# Mutating a nanobody against DNA-binding protein HU-beta

The target was the bacterial DNA-binding protein HU-beta.

Target sequence: MNKSELIEAIANGSGVTKADASRVLDTFMTTVTDALRSGDQVVLPGFGSFSTGNRSARTGRNPQTGETIEIKASRVAKFKAGKSLKEAVQEA

Starting nanobody, numbered sequentially along the chain like the target: QVQLQESGGGLVQPGGSLRLSCAASGDISKYNSLGWYRQSPGKQRELVATINSYGYTYHVYSVKGRFTISRENAKNAWYLQMNSLKPEDTGVYYCHAFSFGLPDSWGQGTQVTVSS

Here is the predicted structure of the unmutated complex.
Amino acid sequence: MNKSELIEAIANGSGVTKADASRVLDTFMTTVTDALRSGDQVVLPGFGSFSTGNRSARTGRNPQTGETIEIKASRVAKFKAGKSLKEAVQEA
Amino acid sequence: QVQLQESGGGLVQPGGSLRLSCAASGDISKYNSLGWYRQSPGKQRELVATINSYGYTYHVYSVKGRFTISRENAKNAWYLQMNSLKPEDTGVYYCHAFSFGLPDSWGQGTQVTVSS
């Protein structure tokens, strides 16, 4: 399912236009982005949460030369599934 | 891709107000998000506020209720109205334009100093 297909499903399921569904989805993405950039999180109870985590600095290996390289610490965006979502995917 | 230029910074007393402006060299209506960031000496650049292409605004907690971001698409500009300024608001303020899948655009920065 791509973005356009998701927009159509939201529009049909909620009884709004595709234009309205697109605006809501785009605003969701920018809002989650801004919250994470500010060090906040977005929690959708039962469904999941969006947050930032840290990836530790570590060493790796250049796959072409075999030489050791340093991988800098970084911030990562992550999603943690809530219990309702986890249970739903078990009942396929 | 667009060039951005800030203006409106300066020295102001605590409790005072400033209005920052960002002028863009091209059409801003196609960016997903326009924003303001700030950097205090010895600290990382931090988000202050954003406004998306639909006019939805986001302000970080420390400035909420005191700062207001706005945009004028016809002028290719956006603004940060800063009220009730505090010494901790001191820093270099950068305007920023963002679209998913494109490199970020940054201004050169304008100094804001809040001191008694």

All structures and outcomes here were predicted by computation, and none was tested experimentally.

1. The first round made N52V in CDR2, where Asn52 hydrogen-bonded to target Thr27 and Thr30 and packed against the latter. The predicted outcome was a loss of binding against the reference, meaning the best design so far, and the mutation was dropped. The variant could not be placed reliably on the target. Valine has no polar side-chain group, so the missing hydrogen bonds were a likely cause.

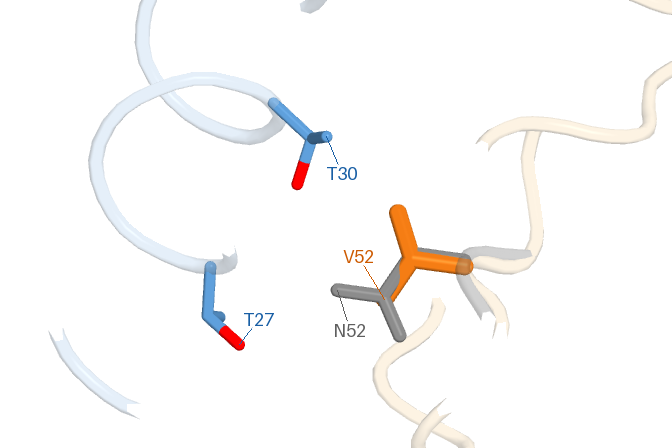
N52V is overlaid on the earlier pose, with the old side chain gray, the new one orange, and target Thr27 and Thr30 blue. The close-ups each come from a single predicted structure, whose polar contacts are dashed; the text follows the consensus of the predictions, so the two can differ.

2. Y54F removed the hydroxyl from a CDR2 tyrosine that lay against target Arg23 and Asp26 and hydrogen-bonded to Asp26. Predicted affinity was about equal, and the reference stood. Phe54 rested on target Thr27 in a shifted pose. Binder Asn32 and Phe98 gained packing on target Thr30, and binder Ser33 bonded to target Asp34. Meanwhile, binder Tyr37 lost its hydrogen bond to target Arg37, and target Asp34 lost its packing with binder Leu47 and its bond to binder Thr50. These changes apparently cancelled.

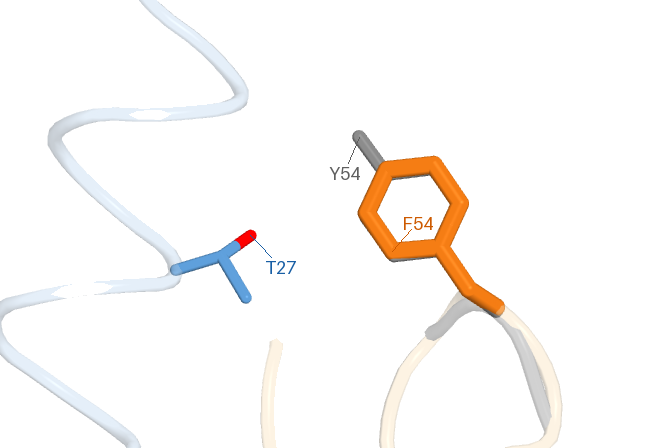
Y54F is shown beside target Thr27, with the old binder overlaid on the new pose.

3. Y56V shortened a CDR2 side chain that packed against target Thr27. For this variant, modelled binding improved, and it became the reference. Val56 still touched Thr27, which suggested that a compact nonpolar group was sufficient there, although the contacts did not explain the gain.

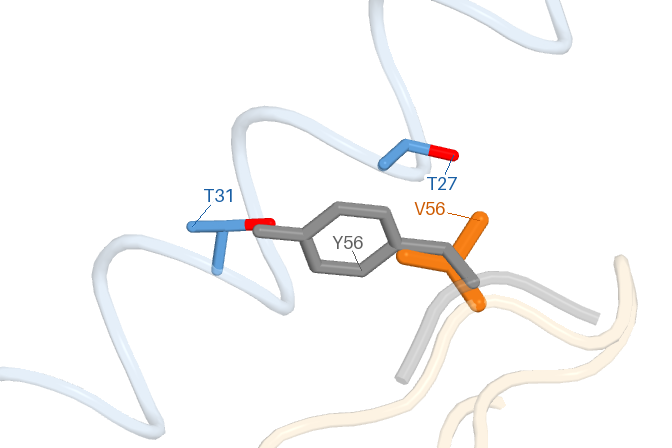
Y56V is shown with target Thr27 and Thr31.

4. F100I replaced the CDR3 ring that rested on target Met29. The predicted interaction lost much of its strength, so Phe100 stayed. No dependable pose emerged. Methionine packs well against aromatic faces, and a branched isoleucine, though also hydrophobic, probably could not supply the same surface.

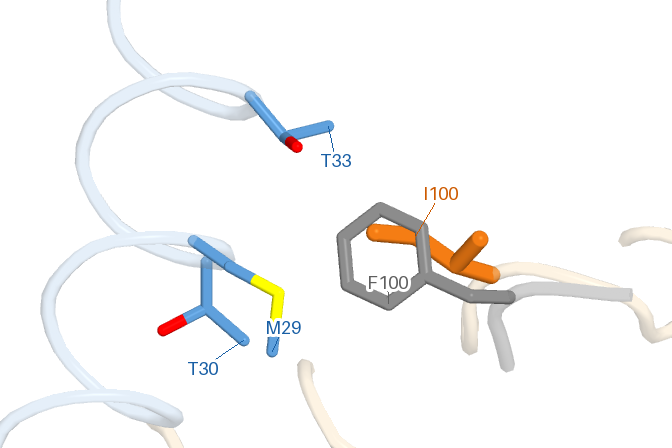
F100I is shown with target Met29, Thr30 and Thr33.

5. S33L enlarged a CDR1 serine that only grazed target Asp34. With this mutation, predicted binding went up, and Leu33 was carried forward. The leucine packed against target Thr30, Thr33 and Asp34, while binder Leu47 lost contact with target Asp34 and binder Tyr58 with target Ala35. Covering this stretch of helix, where the threonines offer methyl groups, probably outweighed those losses.

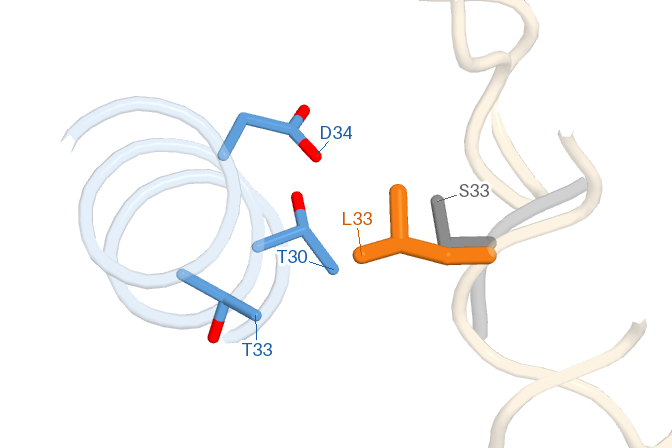
S33L is shown with target Thr30, Thr33 and Asp34.

6. This round combined L33Y, Y54D and Y58N. Leu33 had covered target Thr30, Thr33 and Asp34, and Tyr54 had met target Arg23 and Asp26. Tyr58, in CDR2, had packed against target Asp34 and Ser38, hydrogen-bonding to the serine. The computed outcome was a large loss of binding, and the set was discarded. No reliable pose was found. Crowding at position 33, charge repulsion at 54 and lost packing at 58 were all possible causes.

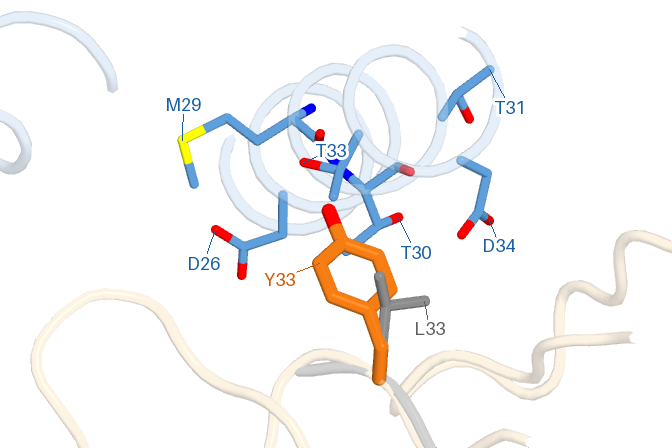
L33Y is overlaid on the earlier pose among target Asp26, Met29, Thr30, Thr31, Thr33 and Asp34.

7. L33F, Y54V and Y58P changed the same binder residues, whose contacts ran from target Arg23 to Ser38. Predicted affinity fell sharply, and the reference was retained. The complex could not be modelled with confidence. Both CDR2 rings were gone, proline may have strained the backbone, and phenylalanine may have been too bulky, but these effects could not be separated.

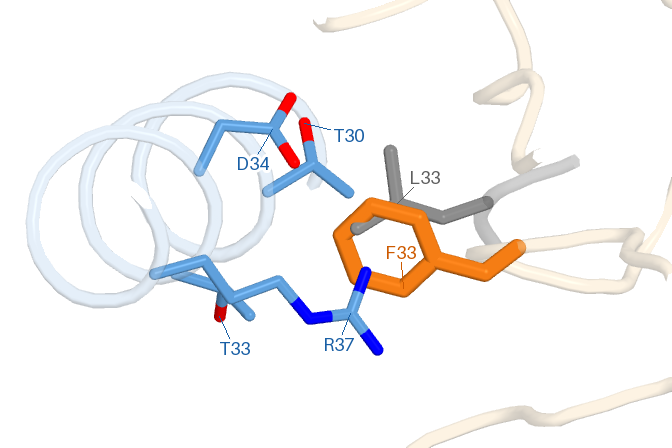
L33F is shown with target Thr30, Thr33, Asp34 and Arg37.

8. F98I altered a CDR3 phenylalanine that lay against target Arg37. For this variant, expected binding deteriorated greatly, and Phe98 was kept. The variant had no trustworthy pose. An aromatic face can interact favorably with arginine's flat, charged group, and losing that option plausibly accounted for the drop.

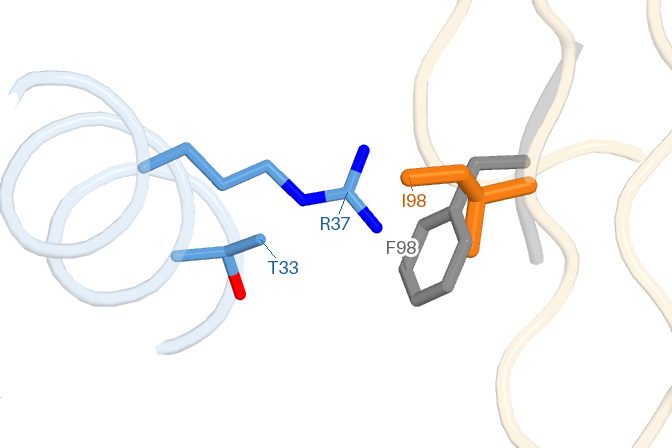
F98I is shown with target Thr33 and Arg37.

9. H96W enlarged a CDR3 histidine that scarcely reached target Arg37. The modelled interaction kept roughly the strength of the reference, and the mutation was not adopted. Trp96 packed against that arginine, and binder Asp104 gained a salt bridge to it. The added contacts did not explain the level result.

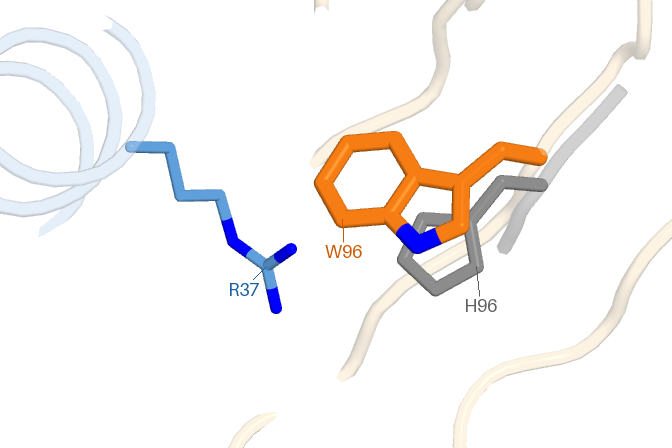
H96W is shown with target Arg37.

10. T50A trimmed a CDR2 threonine that packed against target Asp34 and hydrogen-bonded to it. With this mutation, predicted binding stayed about level, and Thr50 remained. Ala50 hardly reached the aspartate, but binder Leu47 regained packing on target Asp34, as did binder Tyr58 on target Ala35. That recovery may have offset the lost bond.

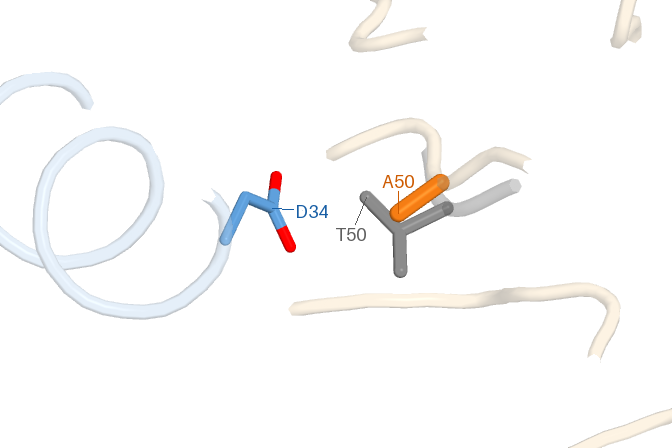
T50A is shown with target Asp34.

11. Y54K, V56Y and H96D came together. Tyr54 had contacted target Arg23 and Asp26, Val56 had touched target Thr27, and His96 had brushed target Arg37. The predicted outcome was a large loss of binding, and none was kept. With no credible pose, the cause remained uncertain. The set reversed the favorable mutation of round 3, but it also removed a ring and put new charges near the interface.

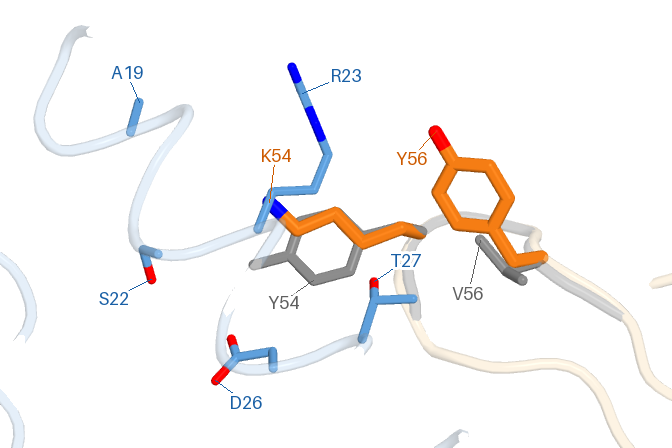
Y54K and V56Y are overlaid on the earlier pose near target Ala19, Ser22, Arg23, Asp26 and Thr27.

12. Y58F removed the hydroxyl from the tyrosine that packed against target Asp34 and Ser38 and hydrogen-bonded to Ser38. Predicted affinity rose, and this variant became the reference. Phe58 kept the packing without the bond. The ring therefore seemed to be the useful part, and the hydroxyl may have cost more to strip of water than its bond returned.

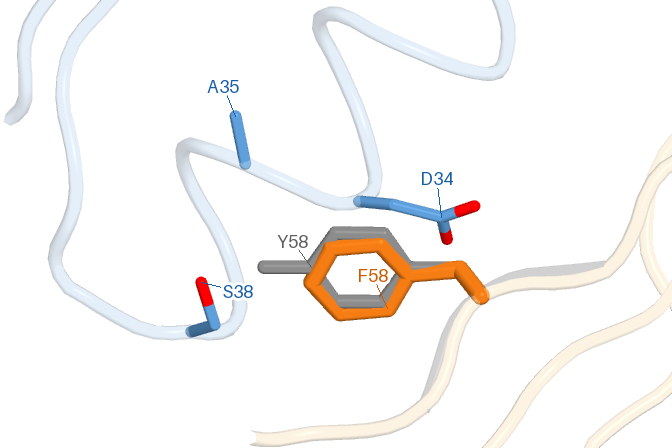
Y58F is shown with target Asp34, Ala35 and Ser38.

13. D104E lengthened a CDR3 aspartate that made only marginal contact with target Arg37 in the reference. For this variant, computed binding was essentially unchanged, and Asp104 was left in place. Glu104 formed a salt bridge with the arginine. Such pairs often yield little, because water competes for both charges and a longer side chain gives up more freedom.

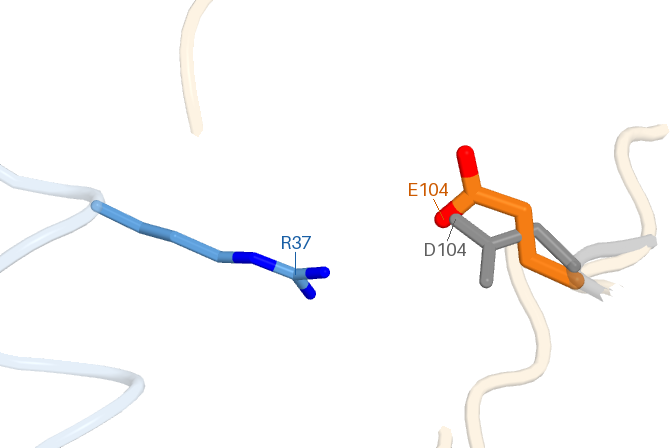
D104E is shown with target Arg37.

14. T50R put a long, positive side chain in place of the threonine bonded to target Asp34. The predicted interaction was far weaker than that of the reference, and the mutation was rejected. No convincing pose resulted, despite the opposite charge nearby. Since alanine had been tolerated, arginine was probably too large for the space.

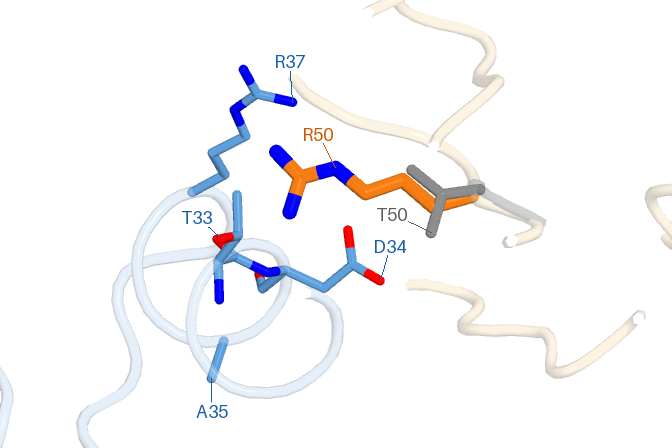
T50R is overlaid on the earlier pose beside target Thr33, Asp34, Ala35 and Arg37.

15. V56P, F58Y and F98T replaced residues that packed, respectively, against target Thr27, target Asp34 and Ser38, and target Arg37. With these mutations, expected binding went down steeply, and the reference stood. The variant could not be confidently positioned. The loss agreed with rounds 8 and 12, which favored phenylalanine at 98 and 58, although proline might also have distorted CDR2.

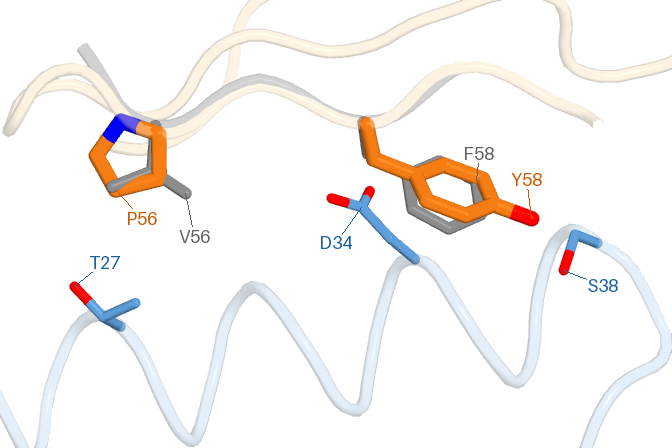
F58Y and V56P are overlaid on the earlier pose with target Thr27, Asp34 and Ser38.

16. N32D in CDR1 was combined with G101E and D104E in CDR3. Asn32 had only brushed target Thr30, Gly101 had no stable contact, and Asp104 had grazed target Arg37. The predicted outcome was an improvement in binding, and all three entered the reference. Asp32 still only skimmed target Thr30, and neither glutamate held a steady contact, so direct contacts did not explain the gain. Added negative charge may have attracted the basic target at longer range. D104E alone had been neutral, but no single mutation could be credited.

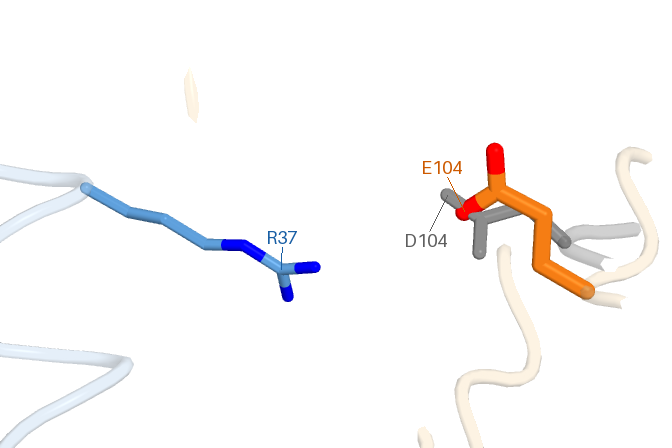
D104E is shown with target Arg37.

17. F58H substituted a smaller, polar ring for the phenylalanine lying against target Asp34 and Ser38. Predicted affinity fell, and Phe58 was retained. His58 packed against the aspartate and hydrogen-bonded to the serine, but no longer packed against it. As in round 12, nonpolar coverage seemed to be worth more here than a hydrogen bond.

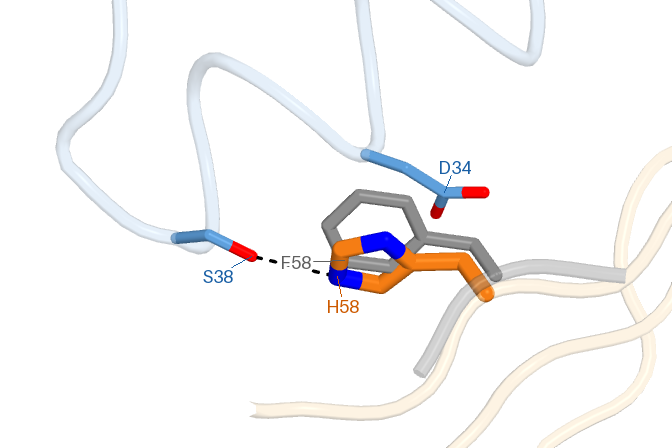
F58H is shown with target Asp34 and Ser38.

18. Y54D, now alone, replaced the tyrosine that covered target Arg23 and Asp26 and bonded to the latter. For this variant, modelled binding deteriorated severely, and Tyr54 stayed. No reliable pose was obtained. Because phenylalanine had been tolerated, the likely causes were loss of the ring and repulsion from target Asp26.

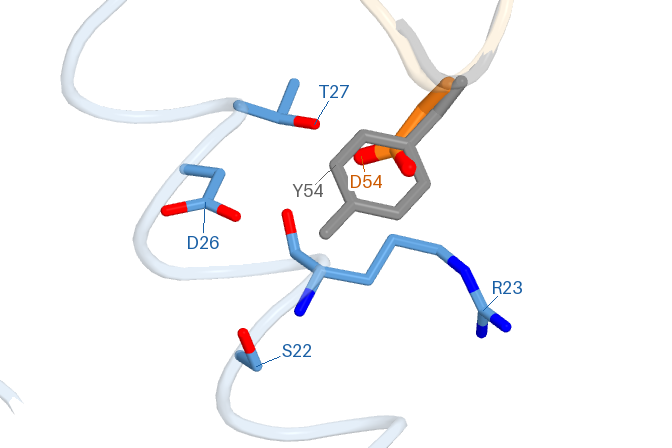
Y54D is overlaid on the earlier pose near target Ser22, Arg23, Asp26 and Thr27.

19. F100G removed the side chain that rested on target Met29. The computed interaction lost a great deal of strength, and the mutation was discarded. The binder's placement became uncertain. Glycine may have loosened CDR3, but the similar result with isoleucine pointed to a need for the ring itself.

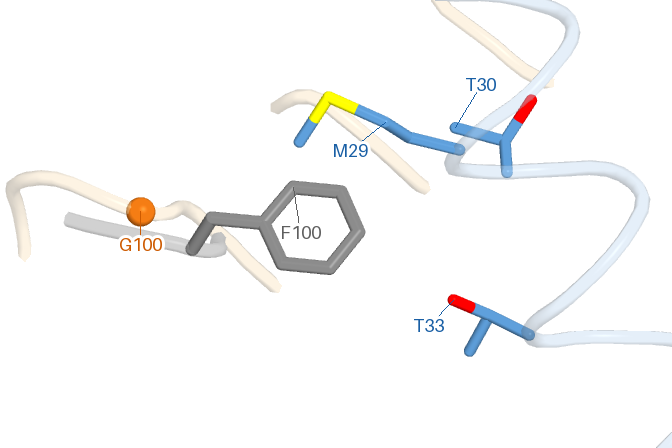
F100G is overlaid on the earlier pose with target Met29, Thr30 and Thr33.

The best design overall came from round 16 and carried N32D, S33L, Y56V, Y58F, G101E and D104E. Its predicted binding was far better than that of the starting nanobody, and its interface was modelled with moderate confidence.

Final sequence: QVQLQESGGGLVQPGGSLRLSCAASGDISKYDLLGWYRQSPGKQRELVATINSYGVTFHVYSVKGRFTISRENAKNAWYLQMNSLKPEDTGVYYCHAFSFELPESWGQGTQVTVSS

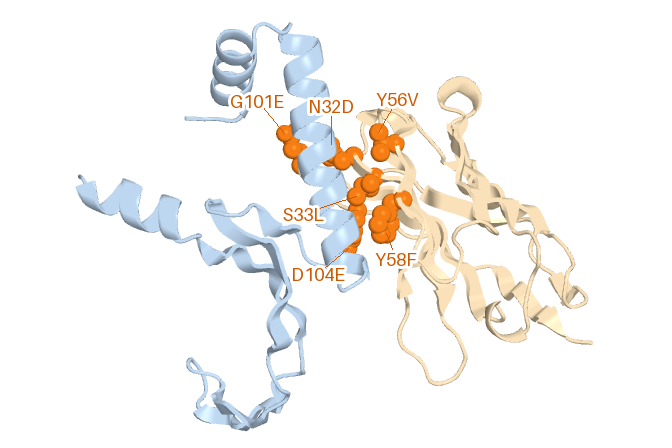
The final complex is shown with the target pale blue, the binder pale orange, and side chains that differ from the start as orange spheres.

The predictions favored a binder that covered the target's helical face from Arg23 to Ser38 with aromatic and compact nonpolar side chains. They favored rings at binder position 54 near target Arg23 and Asp26, at 98 against target Arg37, and at 100 against target Met29. Leucine suited position 33, valine suited 56, and phenylalanine did better at 58 than either hydrogen-bonding ring. Among polar contacts, binder Asn52 appeared important for bonding to target Thr27 and Thr30, whereas position 50 seemed mainly to need a small residue. The binder's framework residues Tyr37 and Leu47 also met target Arg37 but were never varied. Extra acidic residues at the rim were favored as a group.

The predictions argued against removing the rings at 98 or 100, and against aspartate at 54, valine at 52 or arginine at 50. They also gave no reward for simply adding a salt bridge to target Arg37 or a hydrogen bond to target Ser38.